# Editing a nanobody against a CIA30 domain protein

A tryptophan sits on a loop of the target, just after an arginine and a proline. Nearby, a short helix presents a valine and a methionine, and strands supply further arginines. This mixed greasy and charged site belongs to an NADH:ubiquinone oxidoreductase intermediate-associated protein 30 (CIA30) domain-containing protein from Roseobacteraceae.

Target sequence: MGLAARRASFAVKARTAMQIDFQTPDDWRFISDQVMGGVSTGGVDFHGTGGRHFATLVGDVSTENNGGFIQIRRDVDGLPAGATAMVLTVRGNGAAYKVHLRTRQSERPWHYFAASFDAPAEWTDITLPLADFAPNKDHLQAPVRPTEVRSIGIVAYGADYHANLDIAGIVLR

Starting nanobody: EVQLVESGGGVVQPGGSLRLSCVASRIIYRDDLMAWYRQTPGNQRDWLATIDYDGYAFYADSVKGRFTVSRDNAKNTVYLQMNSLRPEDTALYYCRDGWTQYWGQGTLVTVSS

The two are predicted to dock like this:
């Protein structure tokens, strides 16, 4: 057990990082653009095979009728004050996906900060620095303040495409 | 468990008005959007209107100017005020939130001369 391996283990133990898993389906809700008149279709399934729990977001995203998303979302009561990055454990069909953060500044559900990621075919840890989350409205003041975050959305957004994304974890560090 | 119950449907003459209600069995959160749909037999459900928690609303072109959505958060209720009703507005009307994947029973509106 070398110092380098202990540093990785120590870093995890020395920081009280928020860990979000997918063992509790009731923490998550599936939402499509149909609440806004869109026509995207899809759903979410939860799995727990081989000791790994994950959600699968799957569907067909359509931008017709001013739509263009399917997502899963959960509420949070802030992220840790010292958090600087969100680490996702994902795999998928190689397409791009987004994380949408709604904060105390989000006066409407469609006001958010966003960052993009690609979902490779193999399980991959992807780091999204909080500083890279961009607001979609002028009144939202970047950078995201972690303690102001109120919900996390995992979103297939913005184009006509087939979504197929597995997500097994989210760590705030 | 979330249940949405639609009511207020009935028979009305062309040009008349009705107000529909949608009562939620749980507290509606500030992030929740509520929507109204309608359906005629053999057709897909048509989106009509959406309202956010603070009362900001938007509408399908087919009902804009005739229908108004509103809400009373203290009663967990969303309303659809329908004016200048036409025979083609005859349908089963549903409300929906962003949390459920299921439709309720709806409330029937019949507009007949």
């Amino acid at each position: 057990m070398g110092l380098a391996a202990r540093r990785a283990s120590f870093a995890v133990k020395a920081r009280t990082a928020m860990q979000i898993d997918f063992q509790t389906p009731d923490d998550w809700r599936f939402i499509s653009d149909q609440v806004m008149g869109g026509v995207s279709t899809g759903g979410v399934d939860f799995h727990g095979t081989g000791g790994r729990h994950f959600a699968t977001l799957v569907g067909d995203v359509s931008t017709e009728n001013n739509g263009g998303f399917i997502q899963i979302r959960r509420d949070v009561d802030g992220l840790p004050a010292g958090a600087t990055a969100m680490v996702l454990t994902v795999r998928g069909n190689g397409a791009a996906y987004k994380v949408h953060l709604r904060t105390r500044q989000s006066e409407r559900p469609w006001h958010y900060f966003a960052a993009s990621f690609d979902a490779p075919a193999e399980w991959t840890d992807i780091t999204l620095p909080l500083a890279d989350f961009a607001p979609n409205k002028d009144h939202l003041q970047a950078p995201v303040r972690p303690t102001e975050v109120r919900s996390i959305g995992i979103v297939a957004y913005g184009a006509d495409y087939h979504a197929n994304l597995d997500i097994a974890g989210i760590v705030l560090r | 468990e979330v249940q949405l119950v639609e009511s207020g449907g009935g028979v009305v003459q062309p040009g008349g008005s009705l107000r529909l209600s949608c009562v939620a069995s749980r507290i509606i959160y500030r992030d929740d959007l509520m929507a109204w749909y309608r359906q005629t037999p053999g057709n897909q459900r048509d989106w009509l209107a959406t309202i956010d928690y603070d009362g900001y609303a938007f509408y399908a072109d087919s009902v804009k100017g005739r229908f108004t959505v509103s809400r009373d958060n203290a009663k967990n209720t969303v309303y659809l005020q329908m004016n200048s009703l036409r025979p083609e507005d005859t349908a089963l009307y549903y409300c929906r939130d962003g949390w459920t994947q299921y439709w309720g029973q709806g409330t029937l509106v019949t507009v007949s001369s």

All structures here are predicted, and the binding outcomes are computed from them rather than measured. Numbering is sequential along each chain, with no antibody scheme. Every edit is made in the binder, and each design is compared with the best so far, called the working design.

## Design 1: Phe58 to Met and Gly98 to Ala

The predicted effect of Phe58 to Met with Gly98 to Ala on binding is negative. In the starting binder, Phe58 in CDR2 rests against target Met36 and Trp110, while Gly98 in CDR3 grazes target Phe30, Ile31 and Val35. The variant has no reliable pose. Losing the flat ring or crowding the glycine's position could be responsible.

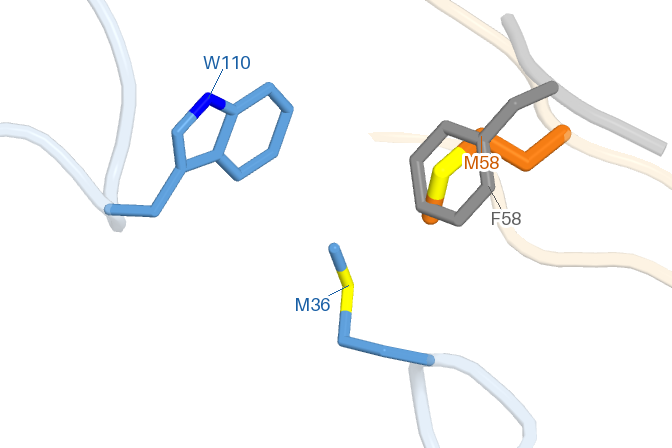
Phe58 to Met beside target Met36 and Trp110, with the old side chain gray, the new one orange and target residues blue. Here and below, any dashes link polar atoms that lie close in one sampled model; only those that persist from model to model count as bonds in the text.

## Design 2: Arg96 to Lys and Trp99 to Tyr

For Arg96 to Lys with Trp99 to Tyr, the modelled result is a large gain in binding. In CDR3, Arg96 has no steady contact, whereas lysine brushes target Gln34 and Val35. Trp99 lies against target Arg29, and tyrosine adds Ile31. Binder Gly98 also gains a backbone-to-backbone hydrogen bond with target Ser32. The smaller side chains may let the loop settle against this strand, though neither edit can be credited alone. Both enter the working design.

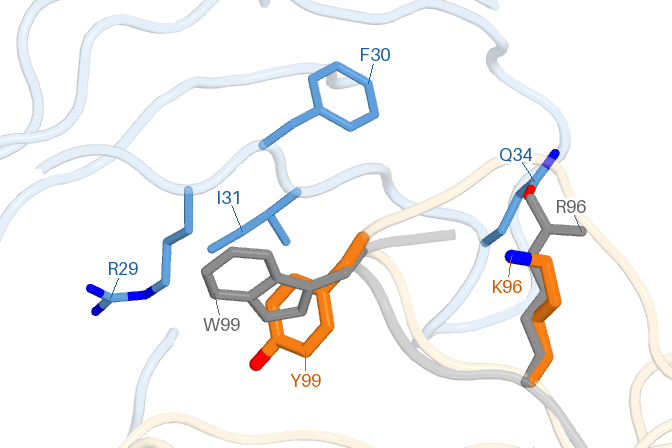
Trp99 to Tyr and Arg96 to Lys near target Arg29, Phe30, Ile31 and Gln34, with the old binder laid onto the new pose.

## Design 3: Asp31 to Glu and Leu33 to Met

Asp31 to Glu with Leu33 to Met gives a much looser predicted binder. In CDR1, Asp31 forms a salt bridge with target Arg29 and touches Pro109. The longer glutamate pairs with target Arg29 and Arg73 and hydrogen-bonds to Ser151, but leaves Pro109 and approaches the like-charged Asp75. Met33 keeps leucine's contacts with target Val35, Met36 and Pro109 and adds Trp110. Charge repulsion may outweigh these additions.

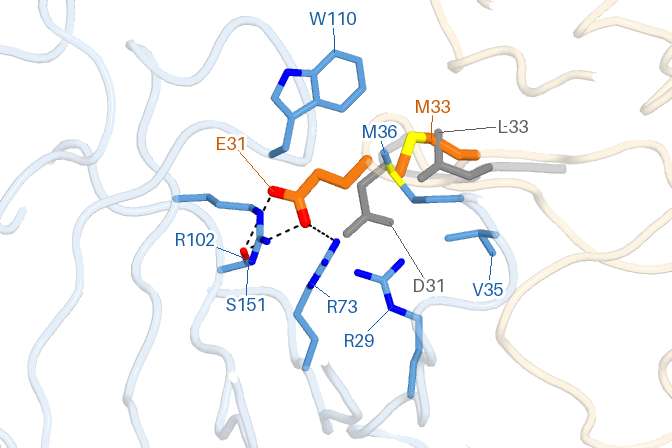
Asp31 to Glu and Leu33 to Met among target Arg29, Val35, Met36, Arg73 and Trp110.

## Design 4: Thr50 to Trp

Thr50 to Trp has a strongly negative effect on computed binding. This CDR2 threonine hydrogen-bonds to the backbone of target Val35. Tryptophan instead lies against target Met36 and Trp110, and binder Phe58 loses both of those partners. The bond from Gly98 to target Ser32 also disappears. The bulky ring seems to displace existing packing while sacrificing a polar anchor.

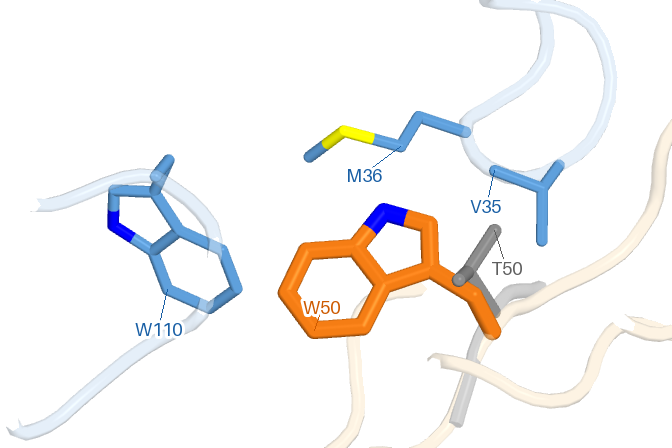
Thr50 to Trp beside target Val35, Met36 and Trp110.

## Design 5: Asp31 to Glu and Asp97 to Leu

With Asp31 to Glu and Asp97 to Leu, the prediction is a large loss relative to the working design. Asp31 normally engages target Arg29 and Pro109, while Asp97 in CDR3 only skims target Val35. Leucine might seem a natural neighbour for valine, but no dependable pose emerges. The glutamate shared with Design 3 is a suspect.

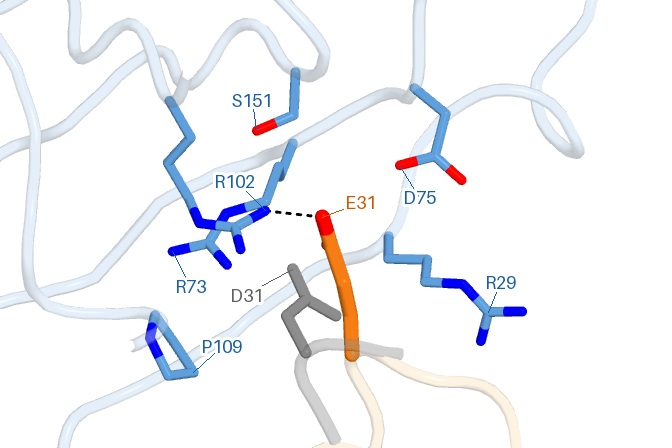
Asp31 to Glu near target Arg29, Arg73, Asp75 and Pro109.

## Design 6: Tyr29 to Ser and Asp54 to Ser

The binder carrying Tyr29 to Ser and Asp54 to Ser is expected to bind far more loosely. Tyr29 in CDR1 lies against target Arg29, and Asp54 in CDR2 forms a salt bridge with target Arg108. Each serine keeps the same partner through a hydrogen bond, but offers neither a ring nor a charge.

CDR1 also rearranges its contacts. Binder Asp32 takes over the bridge to target Arg29 from Asp31, which leaves Pro109, and binder Arg30 nears the like-charged target Arg150. Gly98 loses its bond to target Ser32, so the cost probably spreads beyond the edited positions.

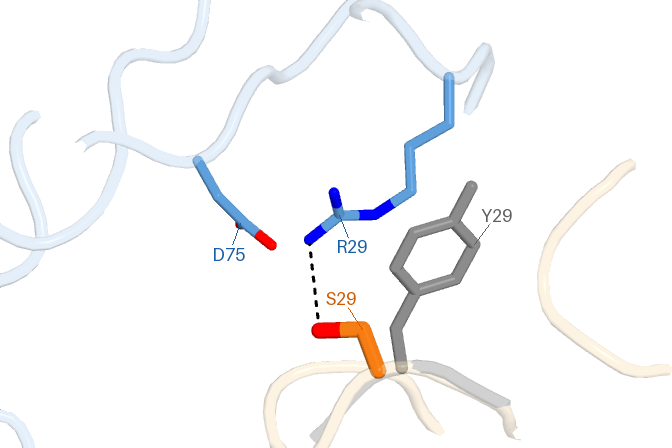
Tyr29 to Ser beside target Arg29 and Asp75.

## Design 7: Asp31 to Glu

The predicted effect of Asp31 to Glu alone is strongly negative. Where aspartate meets target Arg29 and Pro109, glutamate yields no trustworthy pose. The charge is unchanged, so the extra methylene appears to matter, perhaps by carrying the carboxylate toward target Asp75, as in Design 3. This edit could account for the losses in Designs 3 and 5.

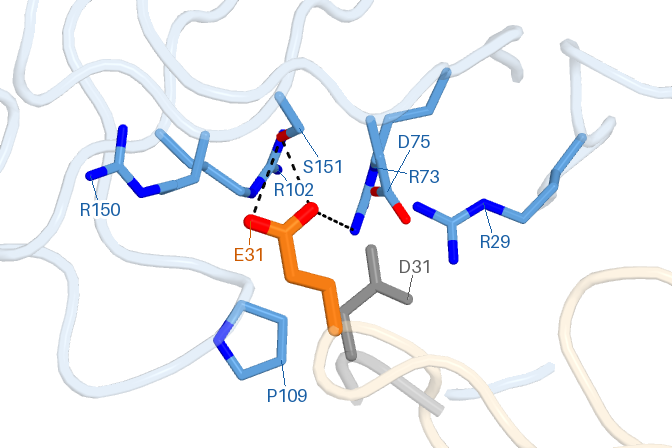
Asp31 to Glu among target Arg29, Arg73, Asp75, Arg102 and Pro109.

## Design 8: Leu33 to Tyr and Asp54 to Pro

For Leu33 to Tyr with Asp54 to Pro, modelled binding falls far below the working design's. Leu33 nestles among target Val35, Met36 and Pro109, and Asp54 pairs with target Arg108. The variant cannot be placed with confidence. Tyrosine may be too bulky here, while proline removes a charge and constrains CDR2.

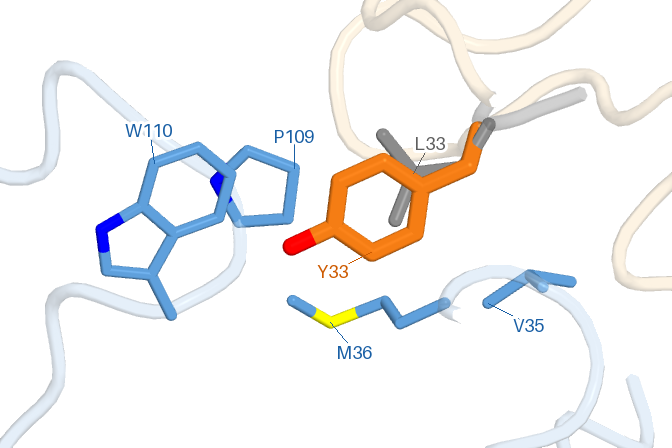
Leu33 to Tyr beside target Val35, Met36, Pro109 and Trp110.

## Design 9: Asp52 to Asn and Lys96 to Tyr

Asp52 to Asn with Lys96 to Tyr produces a much weaker predicted binder. In CDR2, neutral asparagine gives up the salt bridge to target Arg108 and merely brushes Pro109. Tyr96 presses on target Gln34 and Val35, which lysine only grazes, and the pose shifts. Binder Gln101 gains target Phe30, but binder Asp31, Leu33 and Ala35 lose Pro109, Met36 and Val35, respectively. The new packing apparently fails to compensate.

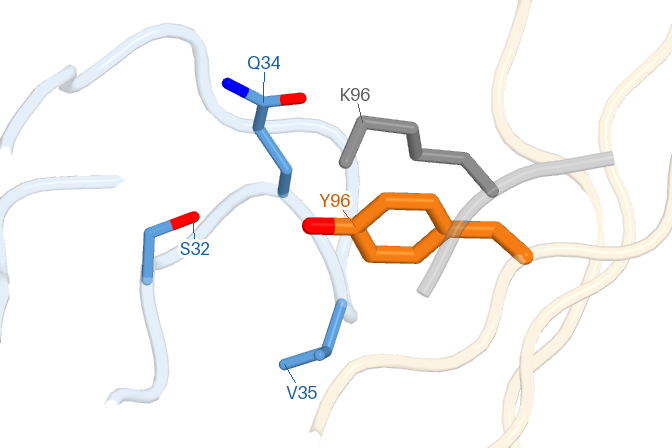
Lys96 to Tyr near target Ser32, Gln34 and Val35.

## Design 10: Tyr29 to Asp and Tyr99 to Leu

Tyr29 to Asp with Tyr99 to Leu has a large negative effect on computed binding. Both tyrosines lie against target Arg29, and Tyr99 also covers target Ile31. Aspartate could in principle pair with the arginine, yet no reliable pose results. Aromatic rings may suit its flat guanidinium group better.

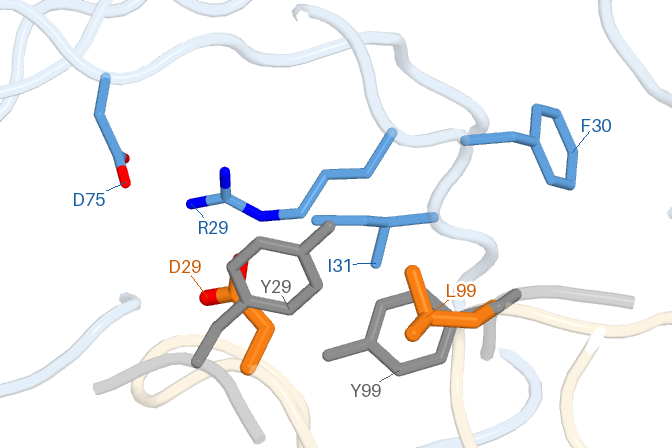
Tyr99 to Leu and Tyr29 to Asp near target Arg29, Phe30, Ile31 and Asp75, with the variant laid onto the earlier design's pose.

## Design 11: Tyr29 to Ile and Tyr99 to Leu

For Tyr29 to Ile with Tyr99 to Leu, the predicted result is a large loss. The same rings leave target Arg29 and Ile31, and again the pose is uncertain. Greasy side chains alone seem insufficient, although the shared Leu99 prevents a separate verdict on binder position 29.

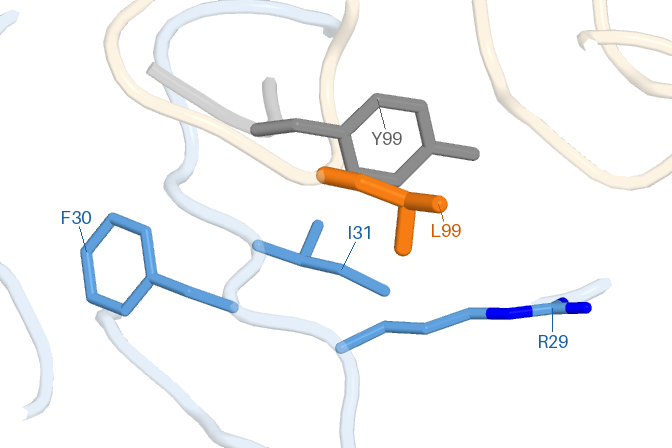
Tyr99 to Leu beside target Arg29, Phe30 and Ile31.

## Design 12: Tyr99 to Phe

Tyr99 to Phe gives a looser predicted binder than the working design. Phenylalanine retains the packing on target Arg29 and Ile31, so the contacts do not explain the loss. The missing hydroxyl evidently contributes in some other way.

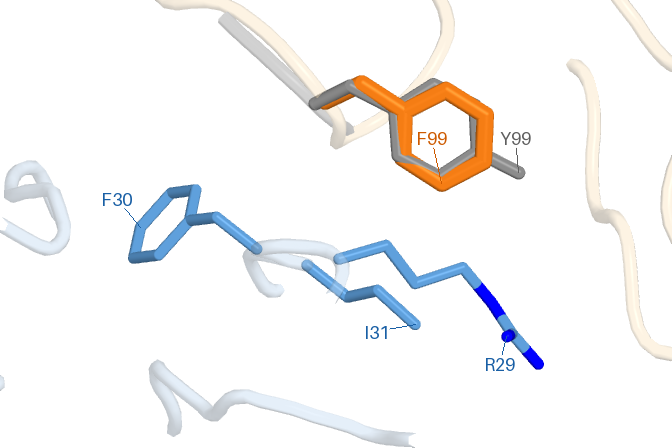
Tyr99 to Phe beside target Arg29, Phe30 and Ile31.

## Design 13: Leu33 to Met

The effect of Leu33 to Met on modelled binding is positive. Methionine preserves leucine's contacts with target Val35, Met36 and Pro109 and reaches Trp110, while binder Asp52 gains contact with Pro109. A longer, flexible chain probably fills this hydrophobic patch more fully. Glu31 apparently masked the benefit in Design 3. Met33 joins the working design.

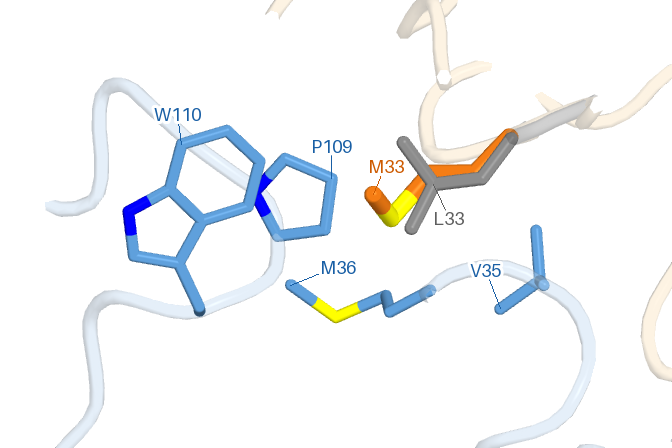
Leu33 to Met among target Val35, Met36, Pro109 and Trp110.

## Design 14: Tyr99 to Arg

With Tyr99 to Arg, the prediction is a loss in binding. In the updated working design, Tyr99 rests on target Ile31. Arginine leaves that residue and lies against target Arg29, plausibly exchanging useful hydrophobic contact for an awkward meeting of positive side chains.

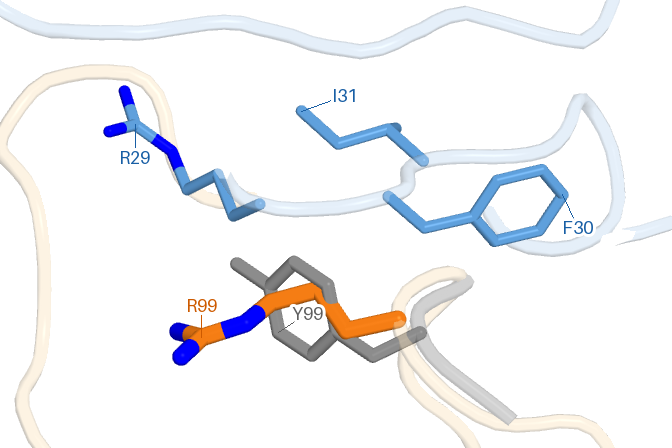
Tyr99 to Arg beside target Arg29, Phe30 and Ile31.

## Design 15: Tyr56 to Leu and Gly98 to Ser

The binder with Tyr56 to Leu and Gly98 to Ser is expected to bind much less tightly. Tyr56 in CDR2 lies against target Arg108 and Trp110, and the Gly98 backbone hydrogen-bonds to target Ser32. No credible pose remains. As in Design 1, a ring is removed while the glycine gains a side chain, so either edit could be at fault.

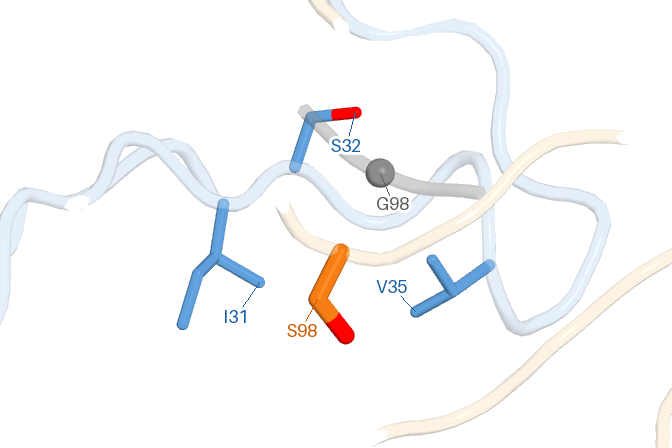
Gly98 to Ser near target Ile31, Ser32 and Val35.

## Design 16: Tyr29 to Glu and Tyr56 to Phe

The predicted effect of Tyr29 to Glu with Tyr56 to Phe is strongly negative. Phe56 keeps tyrosine's contacts with target Arg108 and Trp110. Glu29 still touches target Arg29 but brings negative charge near target Asp75. Binder Asp32 and Tyr99 pick up target Arg29, while Asp31 loses Pro109. Repulsion is a plausible cause, though the lost hydroxyl at binder position 56 may also count.

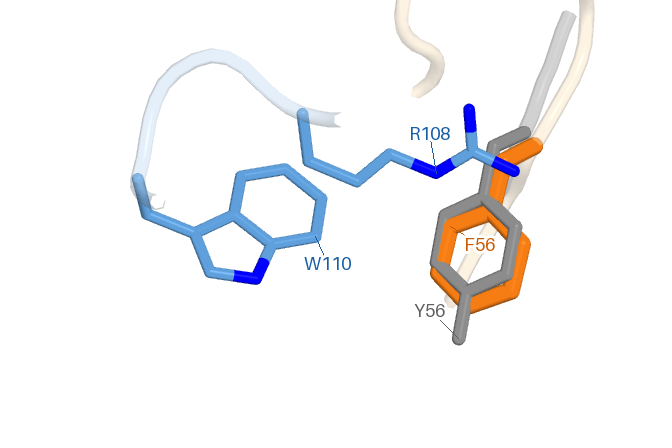
Tyr56 to Phe beside target Arg108 and Trp110.

## What the target wants

The best binder is Design 13, which carries Leu33 to Met, Arg96 to Lys and Trp99 to Tyr. Its predicted binding is far better than the starting nanobody's, and its modelled interface is moderately confident.

Final sequence: EVQLVESGGGVVQPGGSLRLSCVASRIIYRDDMMAWYRQTPGNQRDWLATIDYDGYAFYADSVKGRFTVSRDNAKNTVYLQMNSLRPEDTALYYCKDGYTQYWGQGTLVTVSS

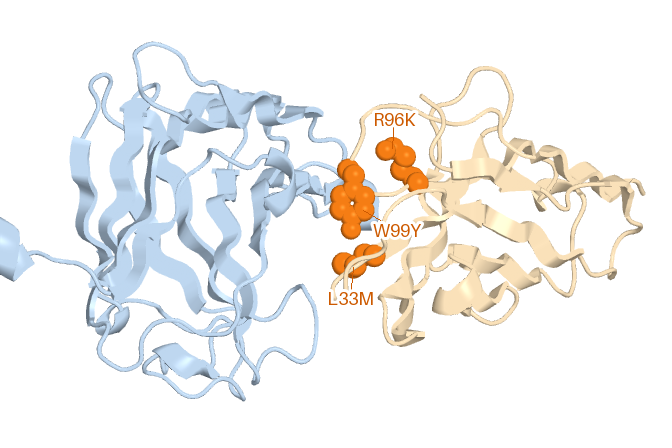
The final complex, with the target pale blue, the binder pale orange and side chains that differ from the start as orange spheres.

The predictions favor hydrophobic cover for target Val35, Met36, Pro109 and Trp110, supplied by a flexible methionine at binder position 33 and rings at 47, 56 and 58. Binder Tyr37 and Thr50 anchor this region by hydrogen-bonding to the backbone of target Gln34 and Val35.

Around it, they favor short acidic side chains: binder Asp31 for target Arg29 and Arg73, and Asp52 and Asp54 for target Arg108. Along the target strand, they favor binder Tyr29 against Arg29, Gly98 against Ser32 and Tyr99 against Ile31, with the case for Tyr29 and Gly98 resting on paired edits.

The changes to avoid, by these predictions, are lengthening Asp31, placing a bulky ring at binder position 50 and replacing Tyr99 with phenylalanine or arginine. Paired edits also caution against removing the acids that face target Arg108 or bringing negative charge toward target Asp75.